Student: The target is a Campylobacter type II restriction endonuclease of the Bsp6I family: MAKVKVDFVKIDEARFVEVCRLYFMWKDLNNSIKSWTSRGINIPDVISEQMVCFALNLLWNKGSKGGDATDENGALIEIKATSNYNSDLSSFSPDTKFDRLLFFRLDMQHNFADIYDIGFDGNSFKTLKVNNTQTVADHQAMGRRPRLQLIQIIDKFGIKPLCRIDIVGRNIIK

The starting minibinder is: EEEESEEEMADEFFYSLFSALIRIARRMFQEARENGGGDDAEEEIEEFQEAIQELFQALLLAYLEFREEMEEEEERRRQ

The predicted pose of the binder on its target:
């Protein structure tokens, strides 16, 4: 198999400012599409992941596969995002592996995102219910992609955000 | 005579591509809705949304990589 190139980079303030500018270009495209359909397009991972990495001082995986981000300890970090503050449906590969699961919860009306640490690693993640009778592990064993509503998990466990990204002001609120 | 940096010309090029993508998406979604109905139109729109999303992400990555290269080249020239 071809070599997987791992290219973890630090997101500095100049890059964060540029990513915030590109967020508004995405928002314009999404609004144009939504004027014609009930569904838009999701925020690109390239935008949400870099914002999270800047906000939490993580290294972003710019290159090939190998996870979304890492920290100074080498933790494998998975990042999920929703463009709807009130609902989500996050899909995971059947063989997903991570040490931390982070969630970017965007409010497009007010242009901010709350960042959550869901508090599960790839092993404890397997115990979560995907429906009344099946767990993540059950779907993984069937080769299916487990899908979870992370907002419901946040509410159920009383998880508070780590921070808020103010996209207009281009700053991080703790 | 007007002089623009390579960076300014590249920014204008990428923003024109983003704008063209928006116009193309608007036109194609409008045509799908006018010509189709029911479930067939919805499936076509979903496939289109996915294609537009992938193209937009590719353009974003290309733009960011270009900006990074231009900033590195500019810094080298100042020495």
């Amino acid at each position: 198999m071809a070599k997987v190139k791992v290219d973890f980079v630090k997101i500095d303030e100049a890059r964060f400012v540029e990513v915030c500018r590109l967020y508004f270009m995405w928002k314009d495209l999404n609004n144009s599409i939504k004027s014609w359909t009930s569904r838009g397009i999701n925020i690109p991972d390239v935008i949400s992941e870099q914002m999270v990495c800047f906000a939490l001082n993580l290294l972003w995986n710019k290159g090939s596969k190998g996870g979304d981000a890492t920290d100074e300890n080498g933790a494998l970090i998975e990042i999920k995002a929703t463009s709807n503050y009130n609902s989500d449906l996050s899909s995971f590969s059947p063989d997903t592996k991570f040490d931390r699961l982070l969630f970017f919860r965007l409010d497009m009306q007010h242009n901010f995102a709350d960042i959550y640490d869901i508090g599960f690693d790839g092993n404890s993640f397997k115990t979560l219910k995907v429906n009344n009778t099946q767990t993540v592990a059950d779907h993984q064993a069937m080769g299916r992609r487990p899908r979870l509503q992370l907002i419901q998990i946040i509410d159920k466990f009383g998880i508070k955000p780590l921070c808020r990204i103010d996209i207009v002001g281009r700053n991080i609120i703790k | 005579e007007e002089e623009e940096s390579e960076e300014e010309m590249a920014d204008e090029f990428f923003y024109s591509l983003f704008s063209a993508l928006i116009r193309i998406a608007r036109r194609m979604f409008q045509e799908a809705r006018e010509n189709g109905g029911g479930d067939d139109a919805e499936e076509e729109i979903e496939e289109f949304q996915e294609a537009i999303q992938e193209l937009f992400q590719a353009l974003l990555l290309a733009y960011l990589e270009f900006r990074e290269e231009m900033e590195e080249e500019e810094e080298r020239r100042r020495q």

Tutor: All structures and binding effects here are computed, not measured.

Student: Is the binder improved by F14L+A25T? Its F14 has no stable contact, and A25 only grazes target L29.

Tutor: It appears not; predicted binding is unchanged, so the parent stays. L14 reaches target M25 and T25 meets target I33, apparently adding little.

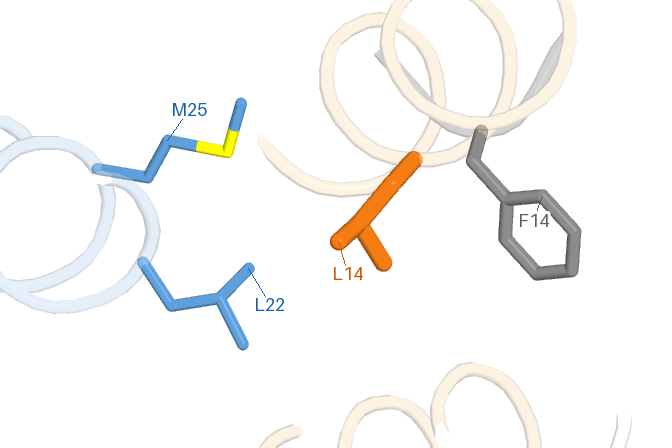
F14L beside target L22 and M25, with the old side chain gray, the new orange and target residues blue. Dashes in these pictures mark polar contacts in a single prediction; a bond that most other predictions lack is treated as absent in the text.

Student: How does R26K+E46D rank against the parent? Binder R26 hydrogen-bonds to target S32 and lies against W36; E46 has no regular partner.

Tutor: Level, in the prediction. K26 keeps only the contact with target W36, while D46 forms a salt bridge with target R39, perhaps compensating.

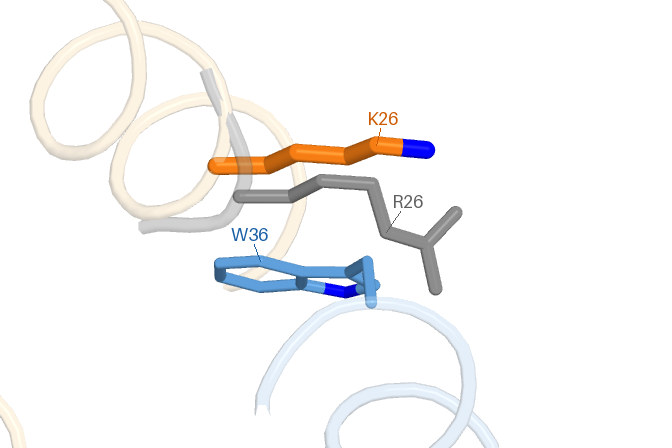
R26K beside target W36, with the old binder overlaid on the new pose.

Student: How does Q53E change affinity? Binder Q53 rests on target I41 and N42.

Tutor: It probably leaves it unchanged. E53 touches only target I41, and the added charge finds no partner.

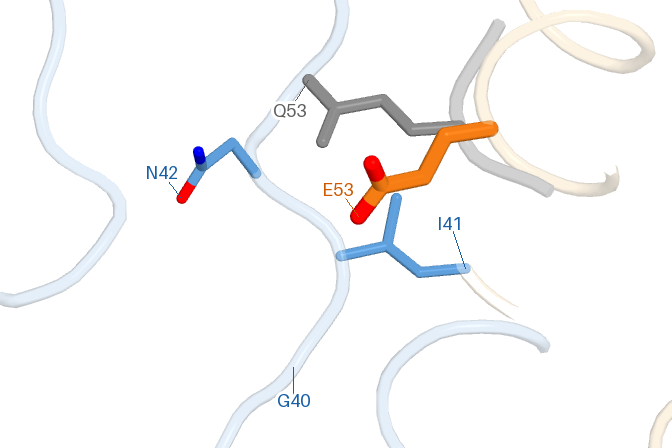
Q53E near target G40, I41 and N42.

Student: Is Q57D+L64E a gain or a loss? Binder Q57 touches target V46 and hydrogen-bonds to the D45 backbone; L64 contacts target R15 and L22.

Tutor: A predicted loss, with no reliable placement of the binder. Acids may be unwelcome near target D45 or greasy L22, but either substitution could be responsible.

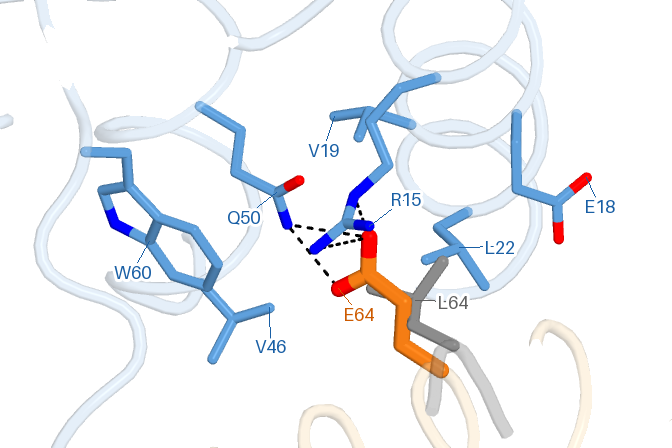
L64E among target R15, E18, V19, L22, V46, Q50 and W60.

Student: Does Y15W improve the binder? Its Y15 leans on target R21 and M25.

Tutor: Apparently not; predicted binding holds steady. W15 meets the same target residues, so the larger ring seems to add nothing.

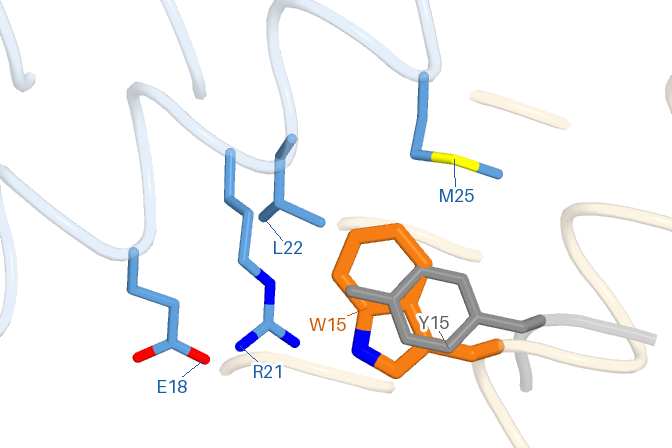
Y15W near target E18, R21, L22 and M25.

Student: Where does E46Y+Q53F rank? Binder E46 lacks a partner, and Q53 sits against target I41 and N42.

Tutor: About level with the parent, as modelled. The pose is too uncertain to interpret, and we keep the starting design.

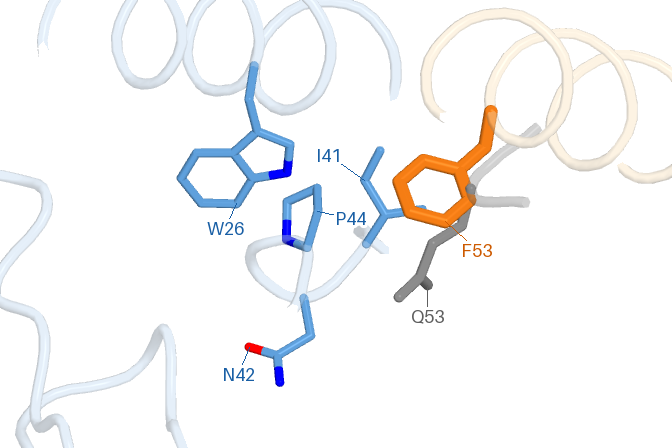
Q53F near target W26, I41, N42 and P44.

Student: What does L60F+E71R do to affinity? On the binder's second helix, L60 nestles among target L22, P44, V46 and I47, while E71 makes no lasting contact.

Tutor: It probably raises it, and this becomes the parent. F60 keeps those neighbors and adds target W26, plausibly filling the hydrophobic patch better. R71 pairs with target E18, despite nearby R15. Either substitution could account for the gain.

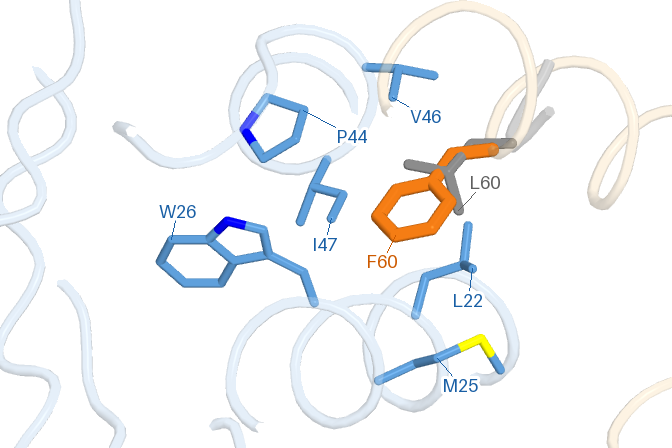
L60F among target L22, M25, W26, P44, V46 and I47.

Student: Is Q53Y a gain or a loss? Binder Q53 touches target I41 and N42, and now hydrogen-bonds to the N42 backbone.

Tutor: A predicted gain, and it carries forward. Y53 covers target I41 and P44 and hydrogen-bonds to D45, including its backbone. A ring with a polar tip seems to suit this partly greasy, partly polar site.

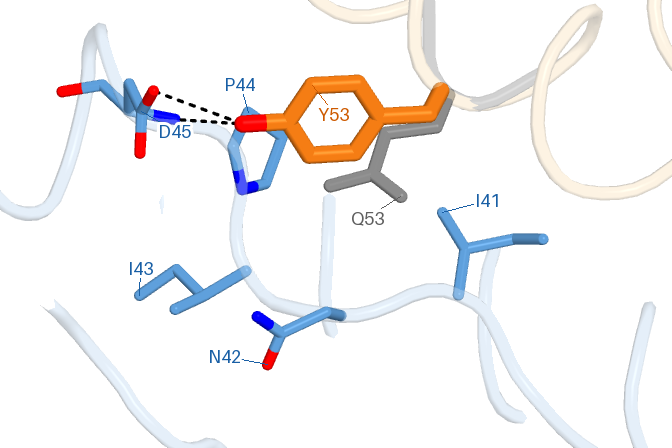
Q53Y beside target I41, N42, I43, P44 and D45.

Student: Is the binder improved by I52L+R71M? Its I52 rests on target I41; R71 touches target A14 and pairs with E18.

Tutor: It appears not; predicted binding worsens. L52 merely brushes target I33 and I41, and M71 touches E18 without a salt bridge. Looser packing or the lost charge pair could explain it.

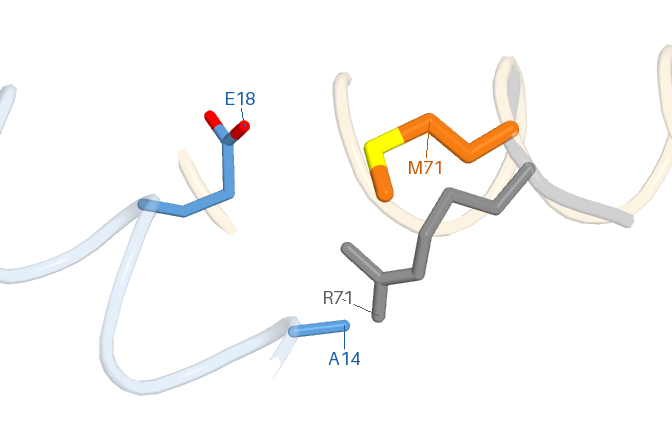
R71M near target A14 and E18.

Student: How should Q57I+Y63F rank? Binder Q57 lies along target P44, D45 and V46, hydrogen-bonding to the backbone of the latter two. Y63 contacts target L22 and M25.

Tutor: Far below the parent, by prediction. I57 retains only target P44, while F63 meets target E18 and L22. I suspect the lost backbone bonds, which isoleucine's side chain cannot make, though Y63F may contribute.

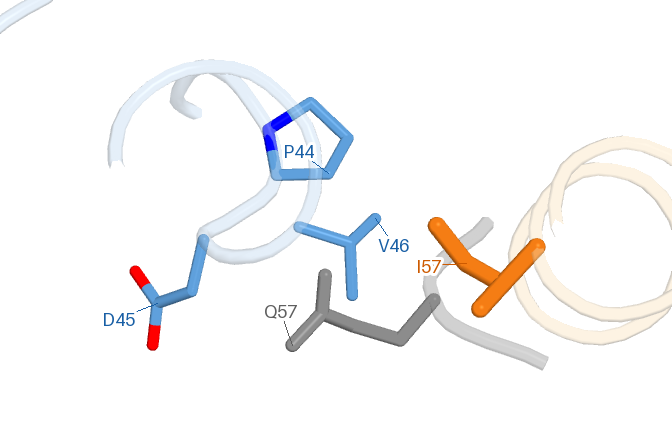
Q57I beside target P44, D45 and V46.

Student: How does F48W+Y53F affect affinity? Binder F48 touches target W36, and Y53 hydrogen-bonds to target D45.

Tutor: It probably lowers it. W48 loses its hold on the target. F53 lies against target I41, N42 and P44 but, lacking the hydroxyl, no longer bonds to D45. Both losses may matter.

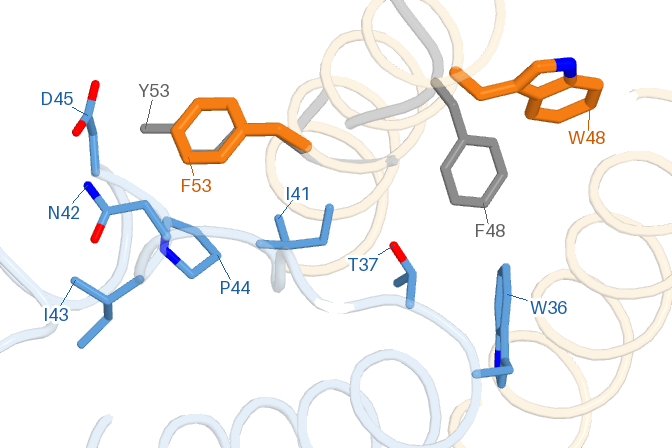
Y53F and F48W with target W36, T37, I41, N42, I43, P44 and D45.

Student: Is Q49L+I52T a gain or a loss? Both binder residues contact target I41.

Tutor: Seemingly a gain in the model, giving a new parent. L49 spans target R39 and I41, and T52 keeps I41. Leucine may suit the greasy parts of that loop, though its effect isn't isolated.

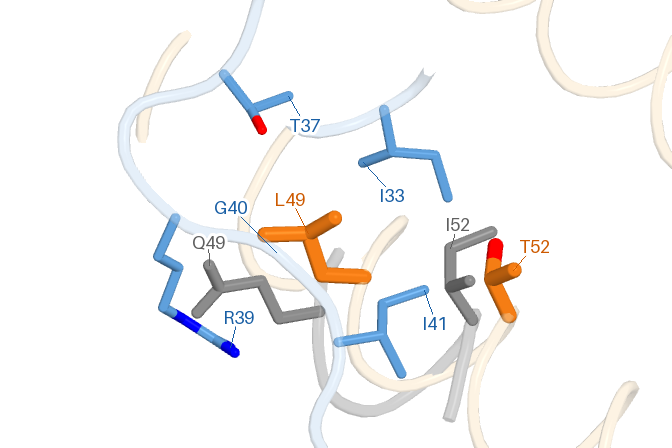
Q49L and I52T near target I33, T37, R39, G40 and I41.

Student: Does F14L+Q57N improve the binder? Its F14 now touches target M25, and Q57 still bonds to the backbone of target D45 and V46.

Tutor: The prediction says so, and both carry forward. L14 stays on target M25, and N57 preserves both backbone bonds. The shorter amide may fit better, but the contacts don't clearly explain the gain.

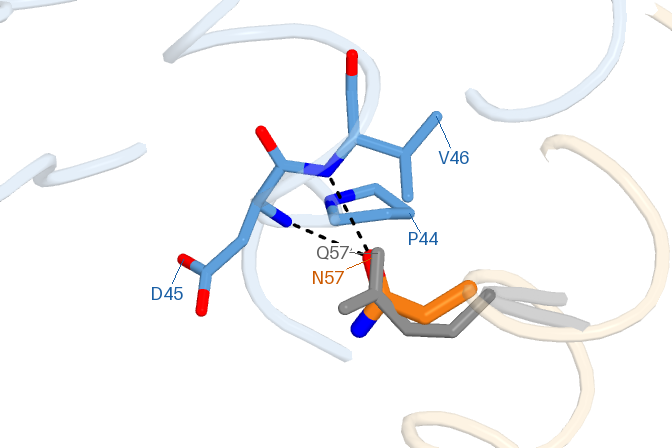
Q57N beside target P44, D45 and V46.

Student: Where does F48L+F56Y rank? Binder F48 meets target W36, and F56 sits among target W26, L29, I41 and P44.

Tutor: Below the parent, as computed. L48 loses target W36, while Y56 keeps the same neighbors. The missing contact, or a hydroxyl in greasy surroundings, may be the cost.

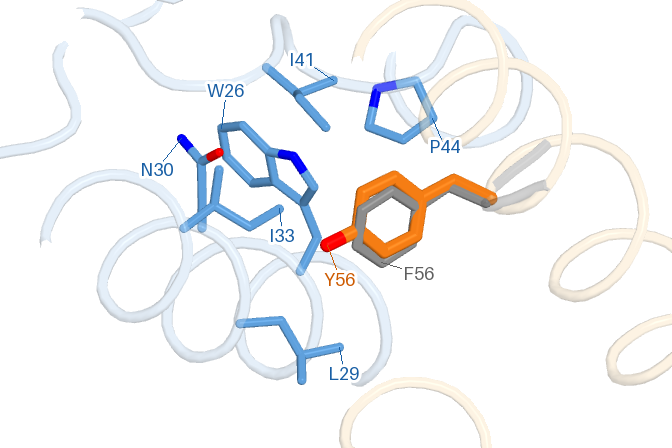
F56Y among target W26, L29, N30, I33, I41 and P44.

Student: How does R26K+E46D change this parent's affinity? Binder R26 now hydrogen-bonds to target S35 and touches W36; E46 pairs with target R39.

Tutor: It probably leaves it unchanged, so the parent stands. K26 keeps target W36 and D46 keeps the salt bridge, suggesting the lost bond to target S35 matters little.

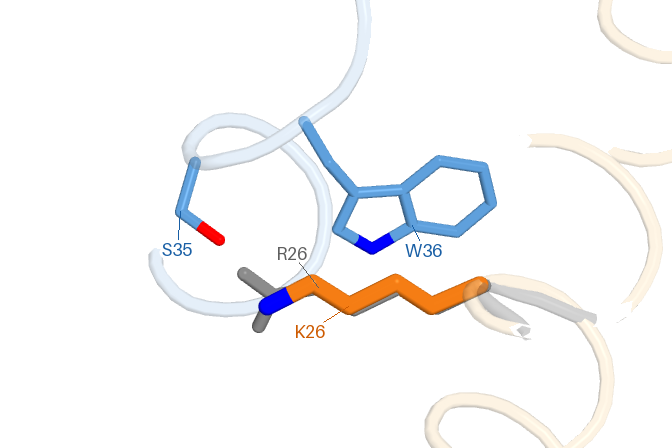
R26K beside target S35 and W36.

Student: Which design is best overall?

Tutor: The one carrying F14L+Q49L+I52T+Q53Y+Q57N+L60F+E71R, predicted to bind far better than the start, with a confidently modelled interface: EEEESEEEMADEFLYSLFSALIRIARRMFQEARENGGGDDAEEEIEEFLEATYELFNALFLAYLEFREEMREEEERRRQ

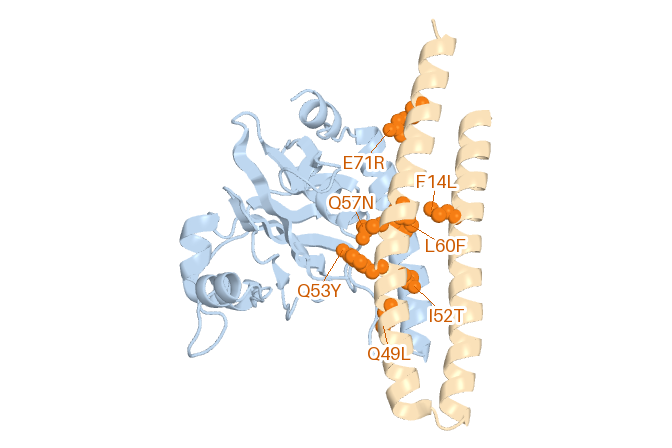
The final complex, target pale blue and binder pale orange, with side chains that differ from the start as orange spheres.

Student: What does this target want from a binder?

Tutor: The predictions favor a hydrophobic center, with binder F56 and F60 covering target L22, W26, L29 and P44, flanked by binder F48 on target W36 and L49 on target I41. Beside it, they favor tyrosine at binder 53 and an amide at 57, hydrogen-bonding to target D45 and V46. At the edge, binder R71 complements target E18. Binder positions 15, 26 and 46 tolerate similar side chains.

They argue against aspartate or isoleucine at binder 57, glutamate at 64, tyrosine at 56, and replacing F48, Y53 or R71. Those warnings come from paired substitutions, so the blame on any one remains an inference.